The starting design was an 82-residue helical minibinder directed against a SiaC family regulatory phosphoprotein domain-containing protein from unclassified Candidatus Cloacimonadota.

Target sequence: MEPYILTATKYTPYIELDLNMGTLKIIGDSYPENALELYQPLFTKIDVYFAEKIQILDIYLQIDYLNTSSSKMLIDFFTKLSEYFDKGNQISAIWKYPEDDEDYREQCMMFLEEAHFPYQLVGSAY

Starting binder sequence: MTLAERRERDREEAGVLFEEVIARARRGEATRSDRVLSKYYIFLVAQAARDAGDGERLRRLREDFAYAKRVFGDHPRFLRRQ

Predicted complex (target, then binder):
Amino acid sequence: MEPYILTATKYTPYIELDLNMGTLKIIGDSYPENALELYQPLFTKIDVYFAEKIQILDIYLQIDYLNTSSSKMLIDFFTKLSEYFDKGNQISAIWKYPEDDEDYREQCMMFLEEAHFPYQLVGSAY
Amino acid sequence: MTLAERRERDREEAGVLFEEVIARARRGEATRSDRVLSKYYIFLVAQAARDAGDGERLRRLREDFAYAKRVFGDHPRFLRRQ
């Protein structure tokens, strides 16, 4: 099974879903004109991945900015991931953010406040 | 589009989306995500109103914040005592 890969653009992040390894990477800023069009194919693949058996997904996020529509998609995704985690799937996330952006750190904390899966927010110099 | 223009667009969208969350809650149709979404949208809208010095909008938002607290329970730190 080949990885699902979207290369970064001026407005959209690099996305790599490797279901053989059980990894998801989203790296870069997200300003899509249509966040549903960008993210829904990814989320559909993940829904299928969890549909038949207990699975592992390790998530790596390095996103410095999300527009409001991307934020909504991500919040909905984390809610769904918590449902999968409750069913016994092994899910974890690491979110790297710019360490000197306190408002963004607060935003990341809000997104993950009700997550049921283990996660780490990691401040980085870049 | 400049960063400031992008942020202004996001803040306007957040206002509309917050009203949709409140409307769903009033109909008894709140989703599981709506608790987190309300916190995020309130954060953006309140920030925008403060940045603009828009005291009238902040006053109007006070009722919406109170309603959201009743429906979803405790909100982000800026809406409750620490």

The binder's second helix supplied most of the interface. Its Val36, Leu37 and Tyr40 gathered around target Ile75, while Phe43 lay against target Glu106 and Met110. Binder Ser33 hydrogen-bonded to target Asp76 and Thr79, and binder Arg32, Arg35, Lys39 and Arg77 formed salt bridges with target glutamates. From the first helix, Arg6 reached target Tyr31, and Asp10 met target Tyr65, Asn67 and Thr68.

Every structure and binding effect described here was predicted by computation, not measured. Each mutant was built on, and compared with, the best design so far, called the template.

## Mutant 1: R6W and D10Y

Together, R6W and D10Y lowered predicted affinity. No reliable binding arrangement emerged, so the new contacts were unknown. Binder Asp10 had hydrogen-bonded to target Tyr65 and Thr68, where a bulky ring may have fitted poorly, although the tryptophan introduced near target Tyr31 could also have been responsible.

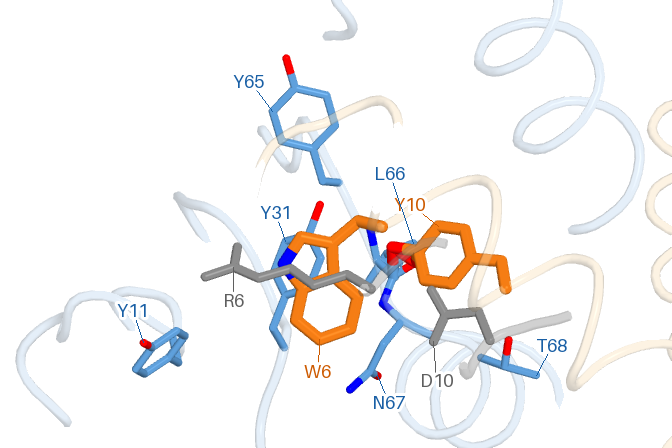
D10Y and R6W near target Tyr31, Tyr65 and Thr68, with old side chains gray, new ones orange and target residues blue. Only one of the repeated predictions is pictured each time, with dashes for its possible hydrogen bonds; the discussion ignores those that don't recur across predictions.

## Mutant 2: K39G and Q47R

The swaps K39G and Q47R left predicted affinity about the same. Glycine gave up the salt bridge to target Glu113, while arginine formed one with target Asp103, which the glutamine had only grazed. The gain may have offset the loss, and the template was retained.

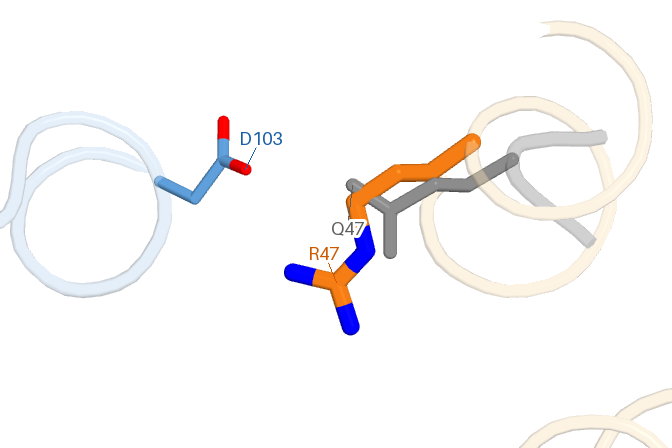
Q47R beside target Asp103.

## Mutant 3: D10N and Y40H

With D10N and Y40H, the design was predicted to bind far worse, and its placement became uncertain. Binder Tyr40 had hydrogen-bonded to target Ser71 and nestled against target Ile75, Gln107 and Phe111. The smaller, more polar histidine probably filled that space poorly, but the charge lost at binder position 10 may also have mattered.

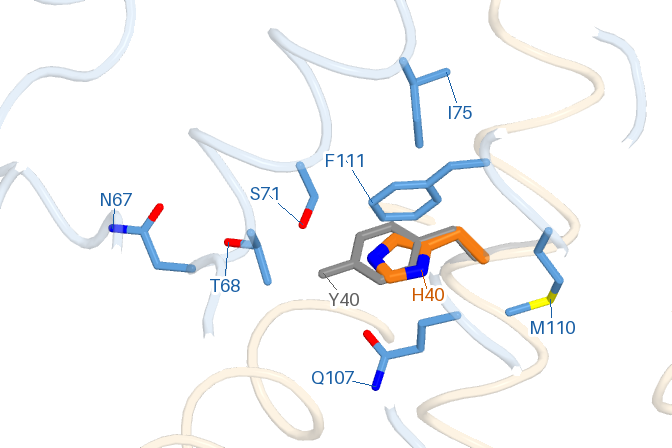
Y40H among target Ser71, Ile75, Gln107 and Phe111.

## Mutant 4: L17H and Y41Q

L17H with Y41Q was predicted to be very harmful, leaving no dependable model of the complex. Binder Leu17 and Tyr41 had only brushed target Thr68, and the tyrosine also target Lys72, so direct contacts explained little. The polar replacements may have disturbed packing between the binder's own helices.

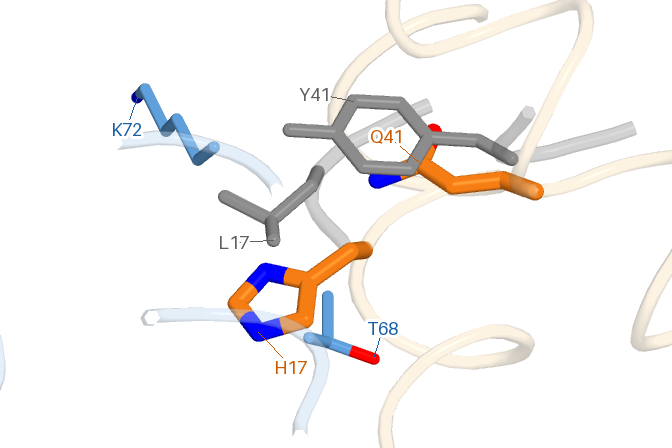
L17H and Y41Q near target Thr68 and Lys72.

## Mutant 5: D10K and Y40M

Predicted affinity fell with D10K and Y40M, and the binder could not be placed reliably. Lysine reversed the charge beside target Tyr65. Methionine was hydrophobic but lacked tyrosine's ring and a hydroxyl for target Ser71. Either change could have caused the decline.

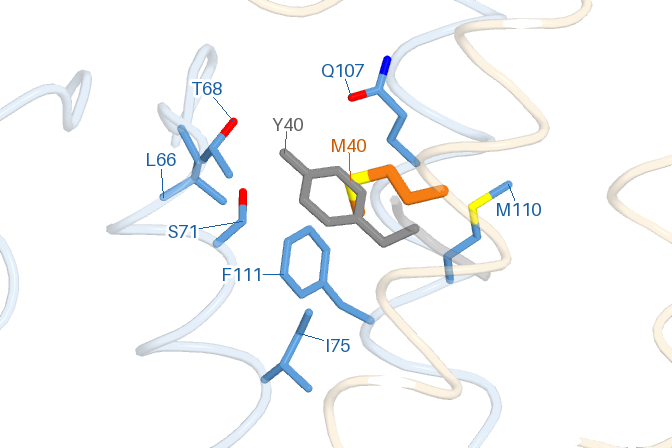
Y40M among target Ser71, Ile75 and Phe111.

## Mutant 6: F43W

The single swap F43W was predicted to be helpful. Tryptophan kept phenylalanine's contacts with target Glu106 and Met110 and also reached target Asp103 and Gln107. Its larger ring system apparently covered more of the target helix, with a ring NH suited to these polar surroundings. This mutant became the template.

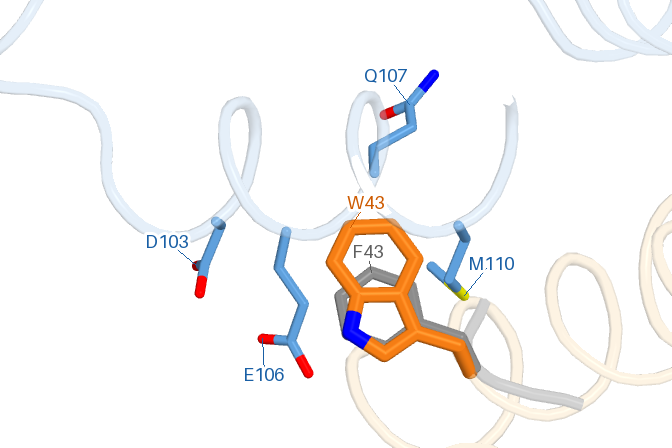
F43W against target Asp103, Glu106, Gln107 and Met110.

## Mutant 7: L37I and D51E

The mutant carrying L37I and D51E was predicted to bind worse. Isoleucine touched target Lys72 and Ile75, as leucine had, and binder position 51 had no lasting target contact in either form. Despite gains elsewhere, binder Tyr40 lost its contact with target Ile75, suggesting a shift in the central packing.

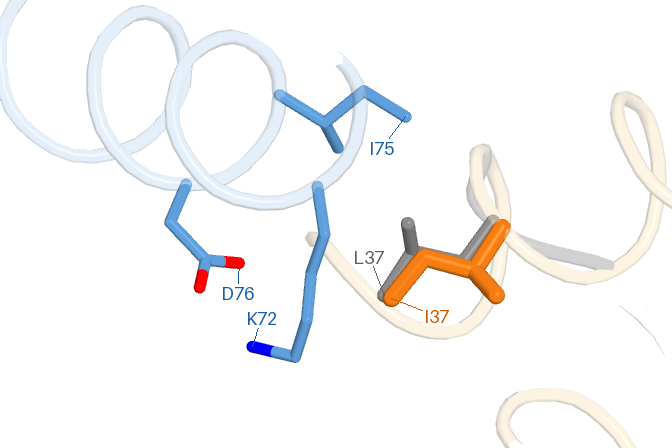
L37I beside target Lys72, Ile75 and Asp76.

## Mutant 8: R35W and Y40H

Combining R35W and Y40H sharply lowered predicted affinity, and no trustworthy complex resulted. Tryptophan could not reproduce arginine's salt bridge with target Glu114, and histidine again replaced the tyrosine beside target Ser71 and Phe111. The recurrence cast suspicion on Y40H without isolating it.

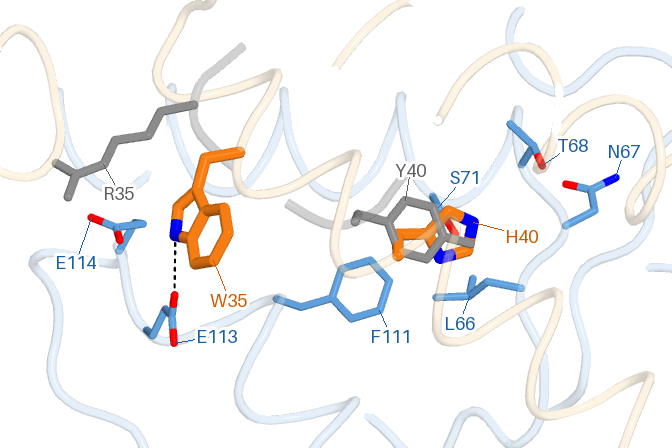
Y40H and R35W near target Ser71, Phe111 and Glu114.

## Mutant 9: L37H and L44H

The pair L37H and L44H was predicted to be very harmful, and the binding arrangement was unresolved. Binder Leu37 had rested on target Lys72 and Ile75, whereas binder Leu44 had only skimmed target Thr68. Polar rings were probably poor substitutes for these hydrophobic side chains.

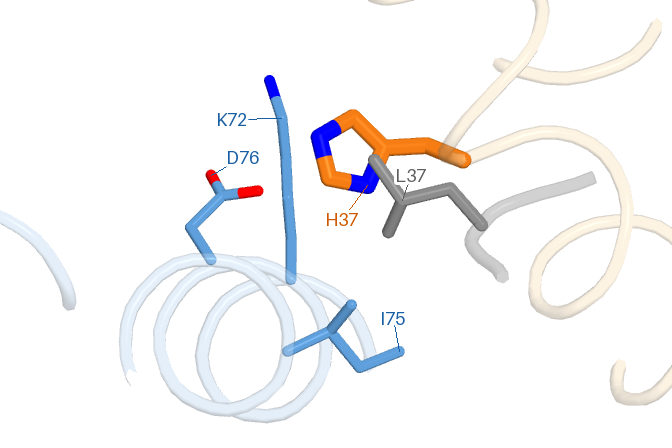
L37H near target Lys72, Ile75 and Asp76.

## Mutant 10: D10A and L37M

Predicted affinity fell steeply with D10A and L37M, leaving the new contacts uncertain. Alanine could not supply aspartate's hydrogen bond to target Tyr65, and flexible methionine may have fitted target Ile75 less snugly than leucine. The two effects could not be separated.

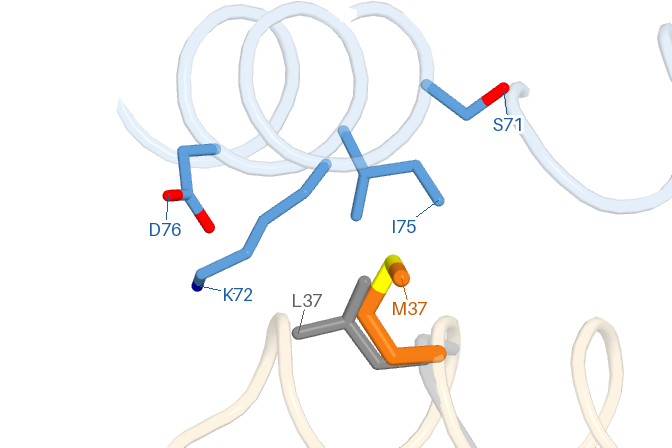
L37M near target Ser71, Lys72 and Ile75.

## Mutant 11: L37I

With L37I alone, the design was predicted to bind far worse. Contacts with target Lys72 and Ile75 persisted, but binder Asp10 and Gln47 lost their hydrogen bonds to target Tyr65 and Asp103, respectively, and binder Trp43 parted from target Gln107. Isoleucine branches closer to the backbone than leucine, which may have changed how the whole helix sat. Why the decline was milder alongside D51E was unclear.

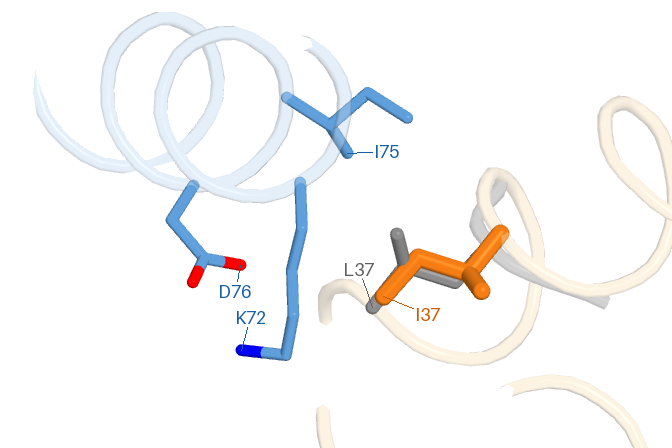
L37I against target Lys72, Ile75 and Asp76.

## Mutant 12: S33D

The swap S33D was predicted to be very harmful. Serine had hydrogen-bonded to target Asp76 and Thr79, whereas aspartate made no stable contact and the binder sat differently. Replacing a small hydrogen-bond donor with a negative charge probably caused repulsion from target Asp76.

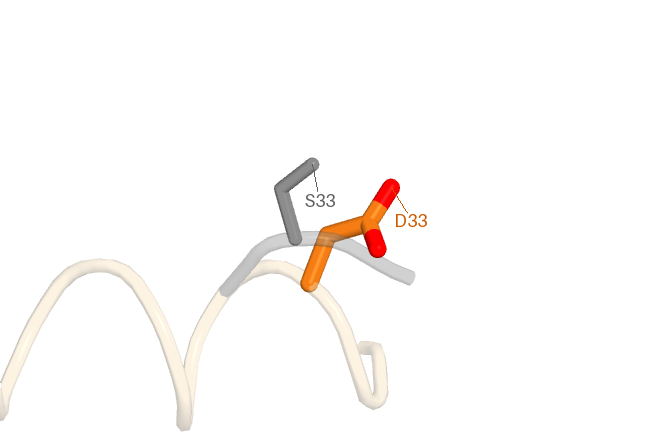
S33D, with the old binder superimposed on the new placement and no target residue near enough to draw.

## Mutant 13: E13S

E13S was predicted to be harmless but brought no clear benefit. Glutamate and serine each only grazed target Thr68, suggesting that the long acidic side chain had contributed little. The template kept its glutamate.

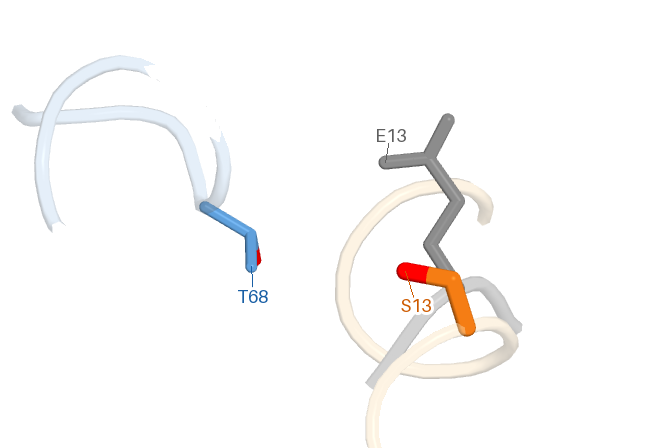
E13S beside target Thr68.

## Mutant 14: R32P and F72L

Predicted affinity rose with R32P and F72L, and both entered the template. The contacts did not explain the gain: proline lost arginine's salt bridge to target Glu83 and only brushed that residue and target Thr79, while binder position 72 had no persistent target contact. Proline may have stiffened the loop before the second helix, or leucine may have improved the binder's internal packing.

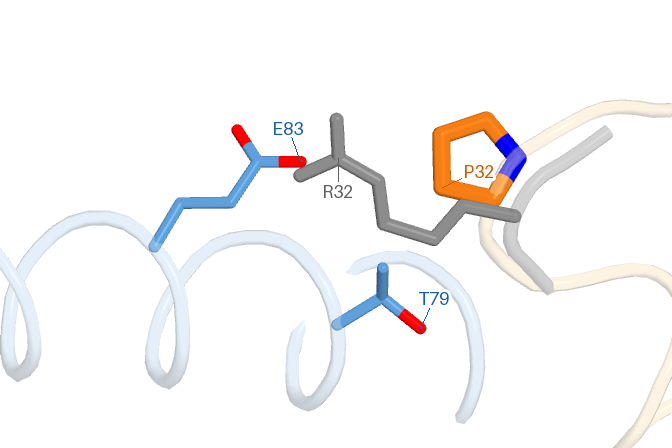
R32P near target Thr79 and Glu83.

## Mutant 15: L3Y and W43Y

The mutant with L3Y and W43Y was predicted to bind worse. Binder position 3 touched target Tyr65 with either side chain. Binder Tyr43 still lay against target Glu106 and Met110, but lacked tryptophan's reach to target Asp103 and Gln107 and the hydrogen bond it made to that glutamate in the template. This made W43Y the likelier cause.

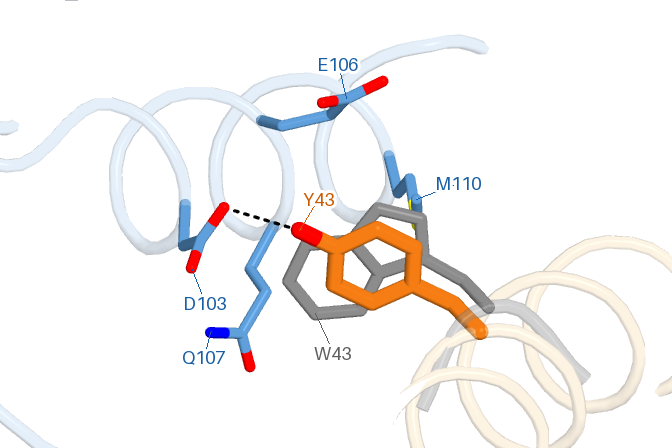
W43Y against target Asp103, Glu106, Gln107 and Met110.

## Mutant 16: K39P and W43Y

K39P with W43Y brought a large fall in predicted affinity, with no convincing placement of the binder. Besides shrinking the ring at binder position 43, the swaps removed a lysine that touched target Met110 and paired with target Glu113. Proline, lacking a backbone NH, probably also distorted the main binding helix.

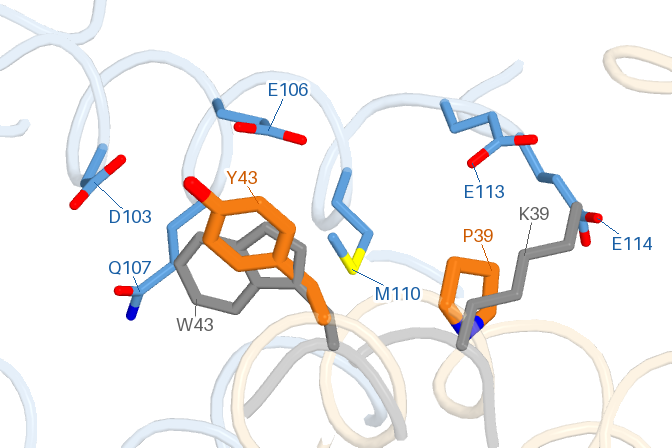
W43Y and K39P, superimposed on the earlier design's placement, near target Glu106, Met110 and Glu113.

## Mutant 17: E13D and R57E

With E13D and R57E, the design was predicted to bind better and became the template. The shorter aspartate settled against target Thr68, which glutamate had only skimmed, although binder Leu3 lost contact with target Tyr65. Binder position 57 had no lasting target contact, but its charge reversal could have acted indirectly, so neither swap could take sole credit.

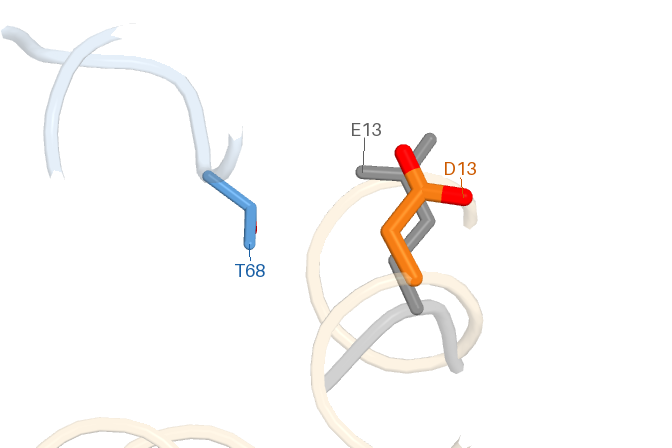
E13D beside target Thr68.

## Mutant 18: V36E and Y40R

The swaps V36E and Y40R were predicted to be very harmful, and no reliable complex emerged. Both original side chains had leaned on target Ile75, and the tyrosine also on target Met110 and Phe111. Burying charges against this hydrophobic patch was probably costly.

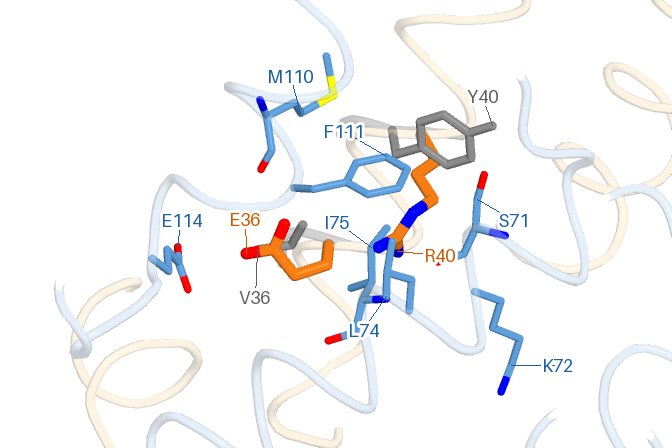
Y40R and V36E, superimposed on the earlier design's placement, near target Ile75, Phe111 and Glu114.

## Mutant 19: L37I and K39A

Predicted affinity fell with L37I and K39A. Alanine still touched target Met110 but lost the salt bridge to target Glu113. Isoleucine again kept its local contacts while others shifted: binder Tyr40 traded its hydrogen bond to target Ser71 for one to target Thr68 and left target Ile75. Both swaps may have contributed.

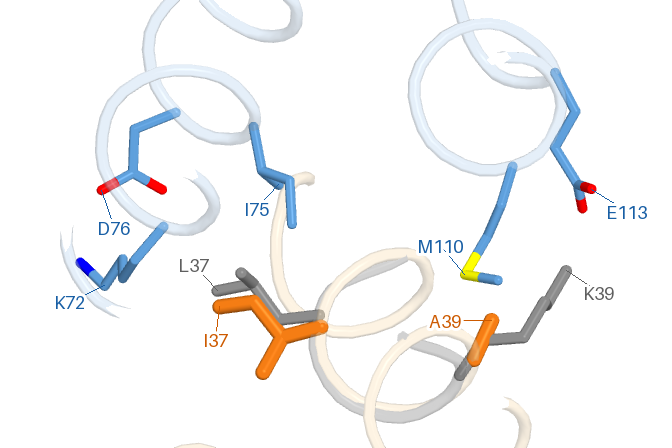
L37I and K39A near target Lys72, Ile75, Met110 and Glu113.

## The final design

Mutant 17 was the best overall. It carried E13D, R32P, F43W, R57E and F72L, and was predicted to bind far better than the starting design, with a confidently modelled interface.

Final binder sequence: MTLAERRERDREDAGVLFEEVIARARRGEATPSDRVLSKYYIWLVAQAARDAGDGEELRRLREDFAYAKRVLGDHPRFLRRQ

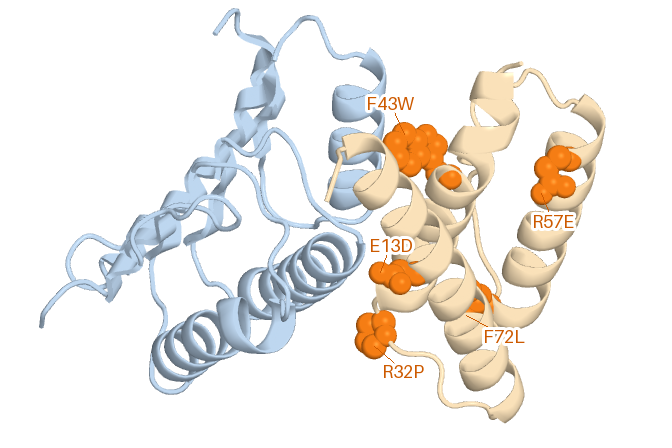
The final complex, with the target pale blue, the binder pale orange and side chains that differ from the start as orange spheres.

For this target, the predictions favored a helix presenting Val36, Leu37 and Tyr40 to the hydrophobic surface around target Ile75, with the tyrosine also hydrogen-bonding to target Ser71. Single swaps gave the clearest preferences in the binder: tryptophan over phenylalanine at 43, leucine over isoleucine at 37, and serine over aspartate at 33, facing target Asp76.

Paired swaps suggested, less firmly, keeping binder Asp10 for its hydrogen bonds, and binder Arg35 and Lys39 opposite target Glu114 and Glu113. Binder positions 13 and 32 tolerated change. The predictions disfavored designs with histidines or charges in the hydrophobic centre, polar replacements for binder Leu17 and Tyr41, or proline within the binding helix.